Recognition of a putative restriction endonuclease domain by a minibinder

A methionine on an exposed β-strand marked this site on the target, a putative restriction endonuclease domain-containing protein. The strand offered backbone hydrogen bonds, while the methionine and its neighbours formed a nonpolar patch. All structures and binding outcomes described here were computed, not measured.

Target sequence: MDDLLERGAVPEGYKVEIFDGEVIMTPQSPEQFWTVSEVQAAARAVGISRERVLGDVLVRFPGENDAAPDLAIVADAAGRHKNSYDCIDVLLVVEVVSRADDDKDYVRNVAKYGRFGIECYVIADPFKRTCTVMSESHATGYSKVREVAYGETVTLSLTTGERVIVDTSEFPVRSAEA

Starting binder, 67 residues: MNIPDGPRDYRIRLYGVPARKEEALRRTLPDADVTLEDEETFVIYYFAPSGEDMRRFMLRLFAFVAQ

Predicted complex (target, then binder):
């Protein structure tokens, strides 16, 4: 998998996720890019450098499948190895829900990111029109969960003390049957 | 990585490939069980005898999707 994803073999415009014998291949939508763009802009507005706000890169998890979150914010000293980063350097992950009937972001990703200590995990759901912000990671997920309706401002607090303030009123919405 | 070296069954859910591509997809993946789930979704079952076999299989699928 690391050679497969690290060499850029993944088809352009596709996200590939692997979960213990399960593979999900999803085309990216403009709504996902626009949502990620708003979070990236918010991070830049508080002084987080472009090099630390990443999309389409791999995050490595010891003994587990890699992930390619829709957006990741990494620590200032994070080292890159062949377009990938160690999960210990990842401060925040955003996943944008791509299908109304798919619960991978709410179940599989919660378990994985929580187990490996991603201390700020955000699910942006254009179908429910909510952001779920999770923190206080543990072996099966997160102890602190906050849900914010689109249209409200959400503050994402990083373990570095940095605070990313996101205005969700610009997040695009989707219909389950579109 | 996270493709184990030993044999394993895989289930691959492929979104965004229209149903009309079914025959071409089956020709690309003769070693797998391809099922059309809806107008733009395939579910593919593949038994990989090794991690190397899984990597080669996924490269074929990636090439199909990229065209």
């Amino acid at each position: 998998m690391d050679d497969l994803l690290e060499r850029g073999a993944v088809p352009e415009g596709y996200k590939v996720e692997i979960f213990d014998g399960e593979v999900i291949m999803t085309p990216q939508s403009p709504e996902q890019f626009w949502t990620v763009s708003e979070v990236q802009a918010a991070a830049r507005a508080v002084g987080i450098s472009r090099e630390r706000v990443l999309g389409d890169v791999l995050v490595r998890f010891p003994g587990e499948n890699d992930a390619a979150p829709d957006l990741a914010i990494v620590a200032d000293a994070a080292g890159r190895h062949k377009n990938s980063y160690d999960c210990i350097d990842v401060l925040l992950v955003v996943e944008v829900v791509s299908r109304a009937d798919d619960d991978k972001d709410y179940v599989r990703n919660v378990a994985k990111y929580g187990r490996f200590g991603i201390e700020c995990y955000v699910i942006a759901d254009p179908f429910k029109r909510t952001c779920t912000v999770m923190s206080e990671s543990h072996a099966t997920g997160y102890s602190k969960v906050r849900e914010v309706a689109y249209g409200e401002t959400v503050t994402l607090s990083l373990t570095t003390g940095e605070r990313v303030i996101v205005d969700t009123s610009e997040f695009p919405v989707r219909s389950a049957e579109a | 990585m996270n493709i184990p070296d030993g044999p394993r069954d895989y289930r691959i859910r492929l979104y965004g490939v229209p149903a009309r591509k079914e025959e071409a997809l089956r020709r690309t993946l003769p070693d797998a069980d391809v099922t059309l789930e809806d107008e733009e979704t395939f579910v593919i079952y593949y038994f990989a005898p090794s991690g190397e076999d899984m990597r080669r299989f996924m490269l074929r699928l990636f090439a199909f999707v990229a065209q």

The binder's first strand paired with the target's through backbone bonds from R11, R13 and Y15 to target G21, V23 and the methionine, M25. Its second helix covered the nonpolar patch, and its N-terminal loop lay beside target M1, D2 and N65. Each trial applied a pair of swaps to the baseline, the best design up to that point, so neither swap's effect was seen alone.

In the first trial, the M1S+L59Y variant was predicted to bind more strongly than the starting design. Serine only grazed target M1 and D2, against which the binder's methionine had rested, while the helix tyrosine kept leucine's contact with target L4. Binder N2 gained a backbone hydrogen bond to target D2, and binder V65 reached target M25. A small polar terminus may have suited this acidic stretch. Both swaps entered the baseline.

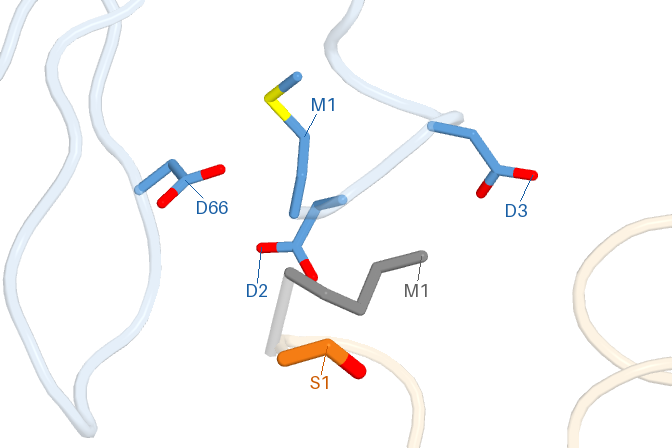
M1S near target M1, D2, D3 and D66, with the old side chain gray, the new one orange and target residues blue. The close-ups each come from a single predicted structure, whose polar contacts are dashed; the text follows the consensus of the predictions, so the two can differ.

The second trial concerned Y10W+R13T, and predicted binding held level. In the binder's first strand, tryptophan extended tyrosine's contact with target G21 to I18, E22 and V23, without evident benefit. Threonine preserved arginine's bonds to target V23 and M25, which used only the backbone. The baseline stayed as it was.

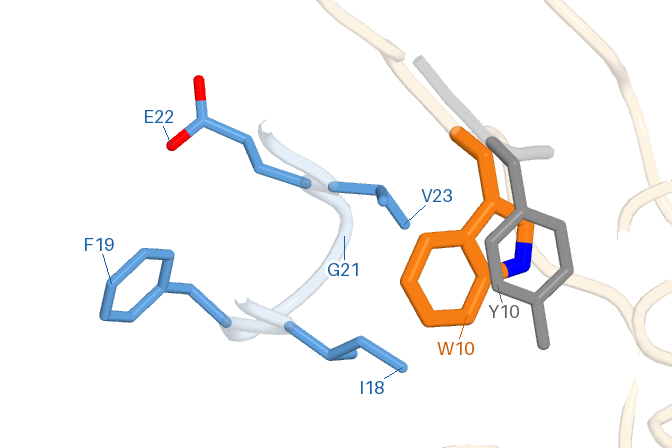
Y10W beside target I18, G21, E22 and V23.

Given L14F+F62W, the binder was expected to fall short of the baseline. The strand phenylalanine retained target M25 and added Y14. On the helix, however, F62 had touched target L4, A9, V10, P11, V16 and M25, and tryptophan kept only V10 and P11. The larger ring probably fitted this hollow poorly. Neither swap was kept.

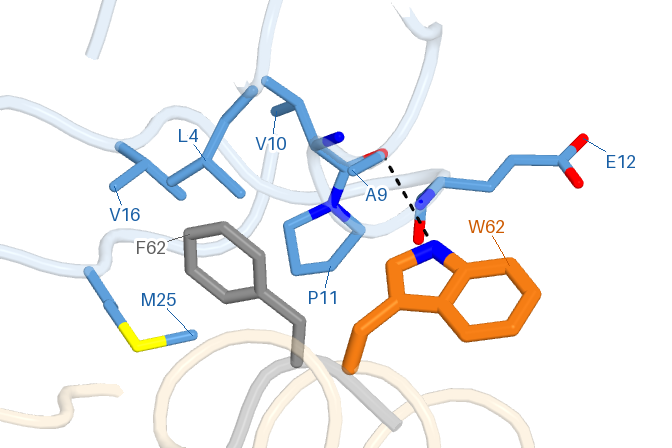
F62W among target L4, A9, V10, P11, V16 and M25.

The next trial introduced N2D+A66V, and the computed outcome was a decline. In the binder's terminal loop, aspartate gave up asparagine's hydrogen bonds to target D2 and sat near the like charge of target D66. Valine on the helix made fuller contact with target P11, but an added acid among acids may have outweighed that. The pair was dropped.

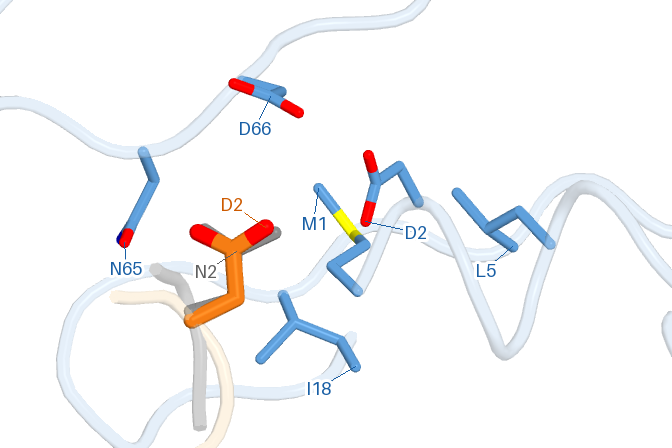
N2D near target D2, I18, N65 and D66.

The L14I+M58E variant was modelled as a far weaker binder and was discarded. Isoleucine still met target M25, and glutamate still met target L4, but binder N2 lost its backbone bond to target D2. Glutamate brought a charge against a leucine, where shedding water would be costly. Isoleucine's branching may also have altered the fit beside the methionine.

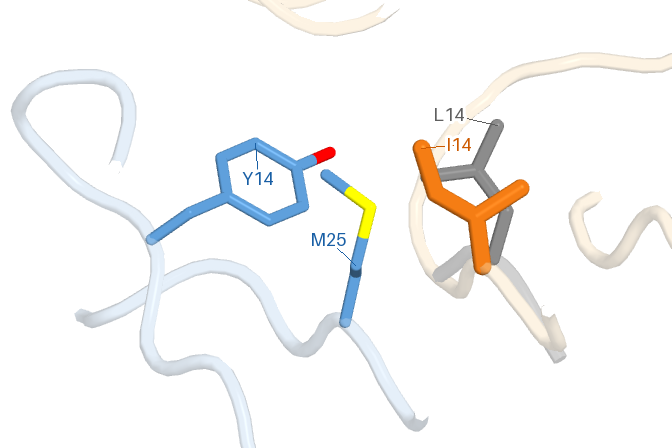
L14I beside target Y14 and M25.

With Y15E+M54F, predicted binding improved greatly. At the end of the binder's first strand, glutamate kept tyrosine's backbone bonds to target Y14 and M25, gave up contact with I24, and formed a salt bridge with R99. On the helix, methionine had scarcely reached target V23, whereas phenylalanine lay against both V23 and L4. Charge pairing and fuller nonpolar burial could each have helped. Binder S1 also gained a backbone bond to target E64, and binder N2 a hydrogen bond to target D20, although binder R8 lost its salt bridge there. This variant became the baseline.

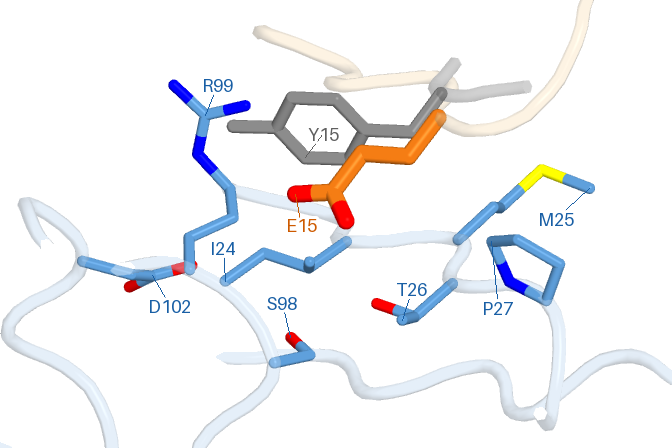
Y15E beside target I24, M25, T26 and R99.

Carrying R8L+A66N, the binder was expected to trail this new baseline. R8, early in the first strand, had hydrogen-bonded to the backbone of target D20; leucine could not, and touched G21 instead. The helix asparagine met target P11 and bonded to the backbone of E12, but the binder's terminal bonds to target E64 and D20 disappeared. The acidic turn seemed a poor setting for leucine, and the swaps were set aside.

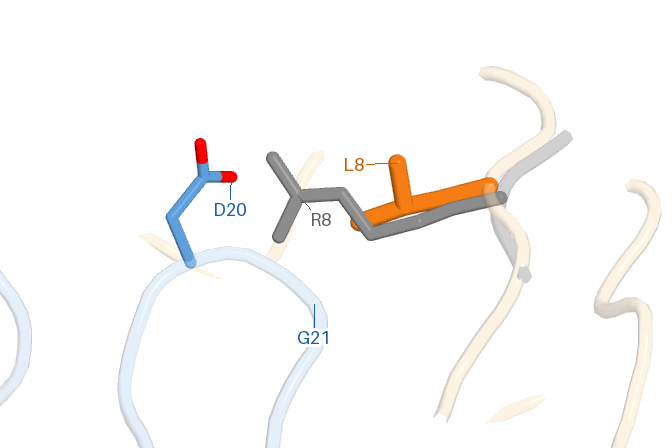
R8L beside target D20 and G21.

A further trial made the swaps T41W+M58W, and the prediction was a steep decline. Position 41, in the binder's third strand, came into contact with target R99. Tryptophan at 58 spread beyond target L4 to V16, V23 and M25 and bonded to the backbone of A9. Yet the terminal bonds to target E64 and D20 were lost, suggesting that the added bulk disturbed the fit. The baseline was retained.

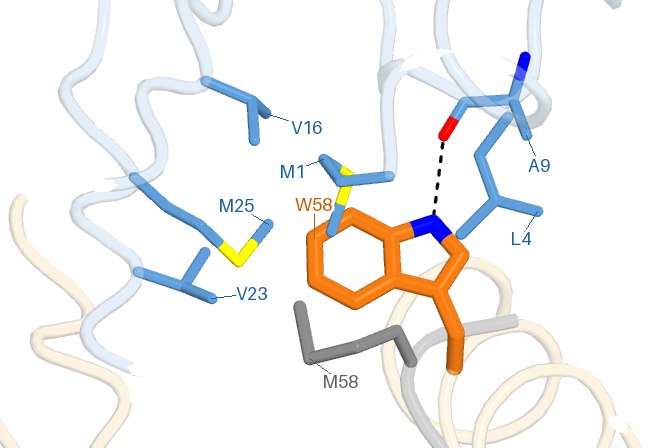
M58W among target L4, A9, V16, V23 and M25.

The I3F+R13N variant was a weaker predicted binder and was not adopted. Asparagine maintained the strand pairing and removed a positive charge near target R99. Phenylalanine in the terminal loop exchanged isoleucine's contact with target D2 for L4 and I18, while binder N2 lost its bonds to target D20 and N65. The ring may have drawn the loop away from its polar partners.

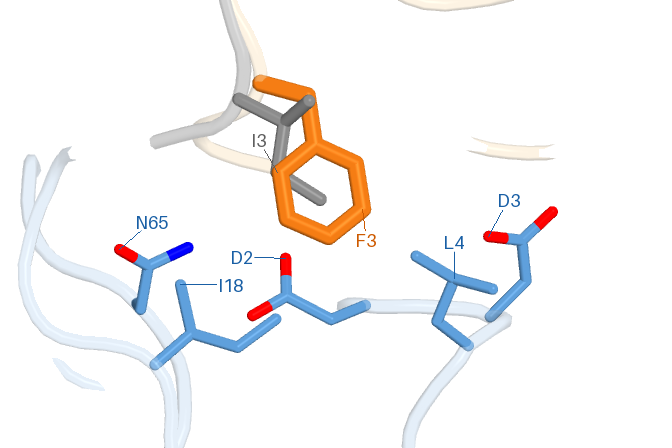
I3F near target D2, L4, I18 and N65.

For I3Y+M58V, computed binding worsened sharply. Tyrosine kept target D2 and added L4 and I18, but binder S1 lost its contacts with target M1, D2 and E64. Valine still touched target L4, although it is shorter than methionine and less suited to a helix. An aromatic at position 3 had again accompanied a rearranged terminus, and both swaps were left behind.

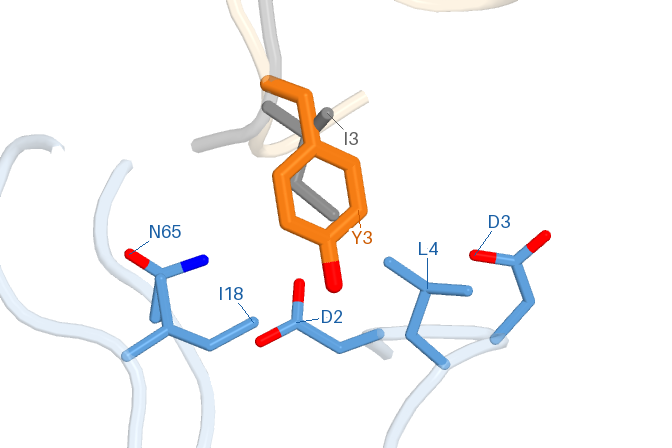
I3Y near target D2, L4, I18 and N65.

Given R8K+D9A, the variant was expected to fall far below the baseline. Lysine replaced arginine's bond to the backbone of target D20 with a salt bridge, and binder N2 lost its own bond to that residue. Alanine, like the aspartate before it, only skimmed target G21. These modest changes did not explain so large a loss. The baseline stood.

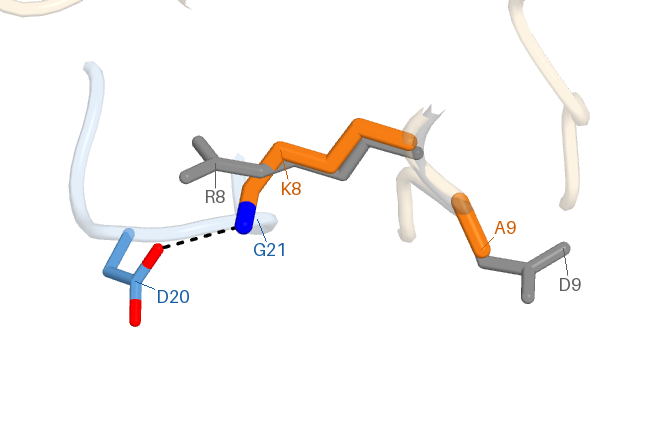
R8K+D9A beside target D20 and G21.

The following trial introduced R8E+T35R, and the modelled result was a decline. Glutamate made no lasting contact, plausibly because target D20 repelled it, and position 35 in the binder's second strand stayed clear of the target. Binder F54 also left target V23. Since leucine and lysine had likewise appeared in weaker designs, arginine's particular hydrogen bonding may have mattered beyond its charge. Neither swap was carried forward.

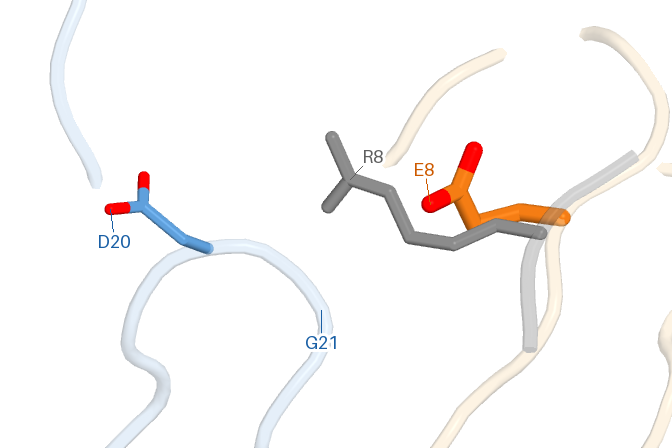
R8E near target D20 and G21.

The N2T+G16V variant was predicted to bind much more weakly and was rejected. Threonine engaged target G63, E64 and N65 but lacked asparagine's bond to D20. Valine, in the loop after the binder's first strand, touched target P27, while the backbone bonds from binder positions 15 and 16 to target Y14 vanished. Glycine may have allowed a backbone shape that valine could not easily adopt.

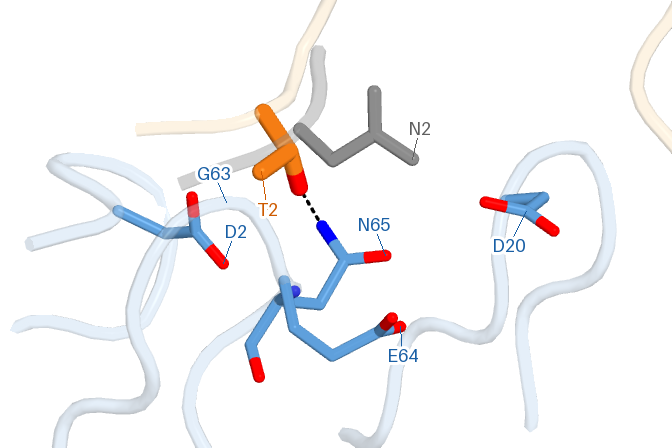
N2T among target D2, D20, G63, E64 and N65.

With R13F+R55I, predicted binding dropped steeply. Phenylalanine kept the strand bonds and added contact with target E22. On the helix, R55 had rested against target L4 and formed a salt bridge with D3; isoleucine did neither, touching target M1 instead. The lost charge pair was a plausible cause, though binder S1 also surrendered its bonds to target D2 and E64. The baseline was unchanged.

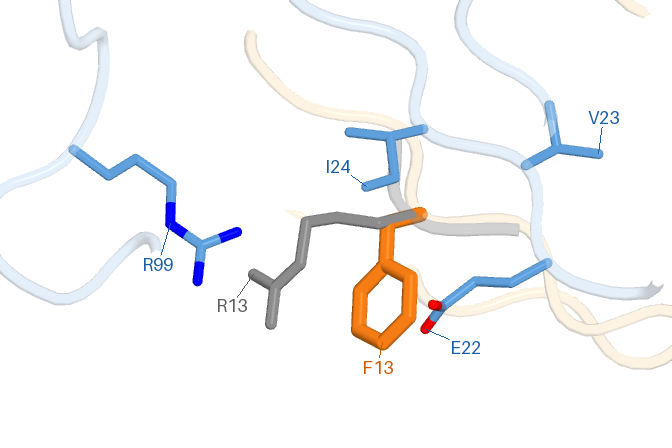
R13F beside target E22, V23, I24 and R99.

Bearing D9I+F62L, the binder was expected to lag far behind the baseline. Isoleucine remained at the fringe of target G21. Leucine at 62 held only target P11, abandoning A9, V10, V16 and M25. Both a larger and a smaller side chain had now covered less of this hollow, suggesting a close match to phenylalanine's shape. The pair was discarded.

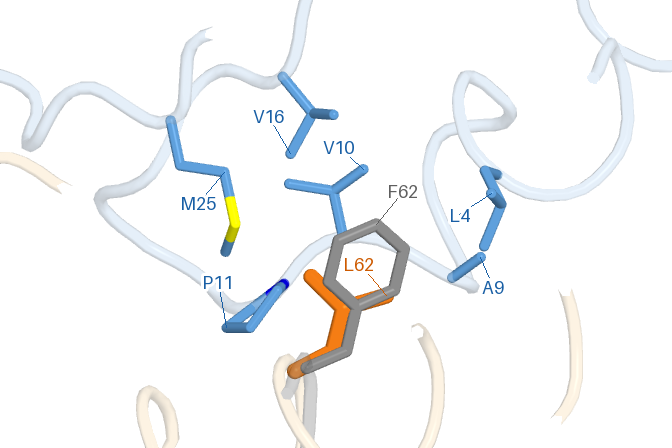
F62L among target A9, V10, P11, V16 and M25.

Another trial applied G16Y+R55M, and the computed outcome was a large decline. Tyrosine reached target T26, P27 and R99 and hydrogen-bonded to R174 and the backbone of S98, but glycine's bond to target Y14 was gone. Methionine retained target L4 without the salt bridge to D3. The new contacts apparently could not offset these losses, and the swaps were not kept.

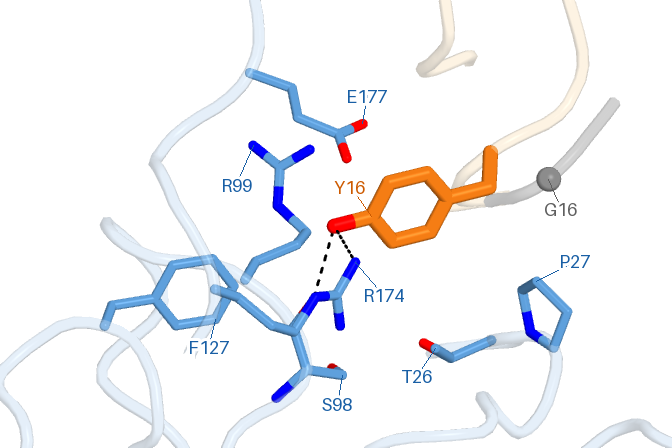
G16Y among target T26, P27, S98, R99 and R174.

The F54K+L61Y variant was a far weaker predicted binder, and its position on the target could not be modelled reliably. In the baseline helix, F54 had covered target L4 and V23, and L61 had met target M25. Placing a charge and a bulkier, partly polar ring against this nonpolar patch may have disrupted it, but no new contacts could be assigned. The variant was set aside.

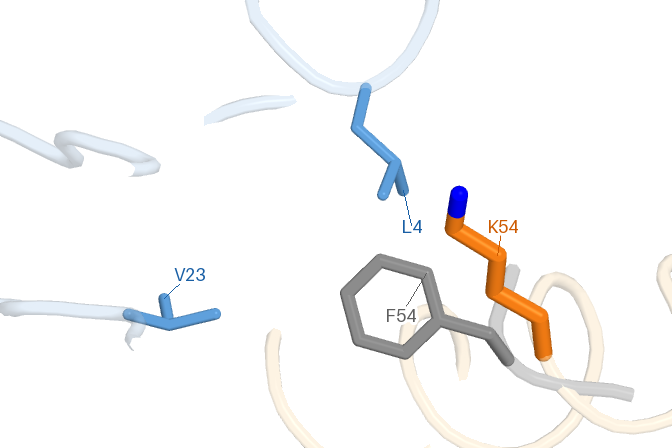
F54K near target L4 and V23, with the variant laid onto the earlier design's pose.

The best design overall came from the sixth trial and carried M1S+Y15E+M54F+L59Y. It was predicted to bind far better than the starting design, with a confidently modelled interface.

Final binder: SNIPDGPRDYRIRLEGVPARKEEALRRTLPDADVTLEDEETFVIYYFAPSGEDFRRFMYRLFAFVAQ

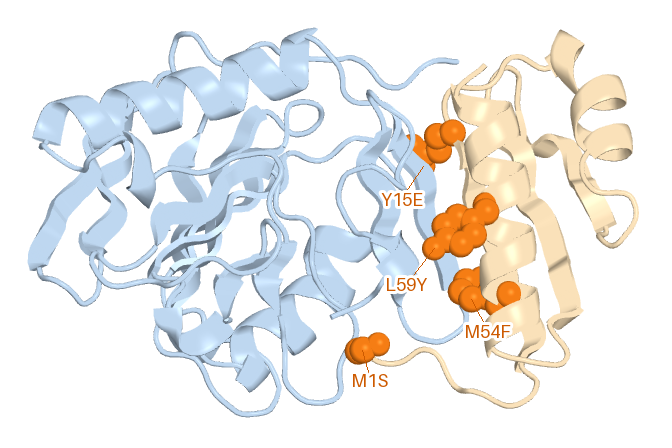
The whole final complex, with the target pale blue, the binder pale orange and side chains differing from the start as orange spheres.

Taken together, the predictions favored a paired strand beside a closely fitted nonpolar helix face, though side-chain preferences remained inferences from paired swaps. Binder positions 11, 13 and 15 supplied backbone bonds to target G21, V23 and M25, and glycine at 16 bonded to target Y14. Binder L14, F54, M58, L61, F62 and V65 covered the patch around target L4, P11, V16, V23 and M25, with phenylalanine preferred at 54 and 62 and flexible methionine at 58.

Around the rim, the predictions favored complementary polar groups: binder E15 against target R99, binder R55 against target D3, and binder R8 and N2 at target D20, with a small serine at the terminus. Tryptophan at binder position 10 and threonine at 13 were tolerated together. They disfavored charges on the nonpolar face, acids near target D20 or D66, aromatics at binder position 3, and replacement of binder G16 or resizing of binder M58 or F62. Extra contacts alone were a poor guide, as they often came with the loss of existing hydrogen bonds.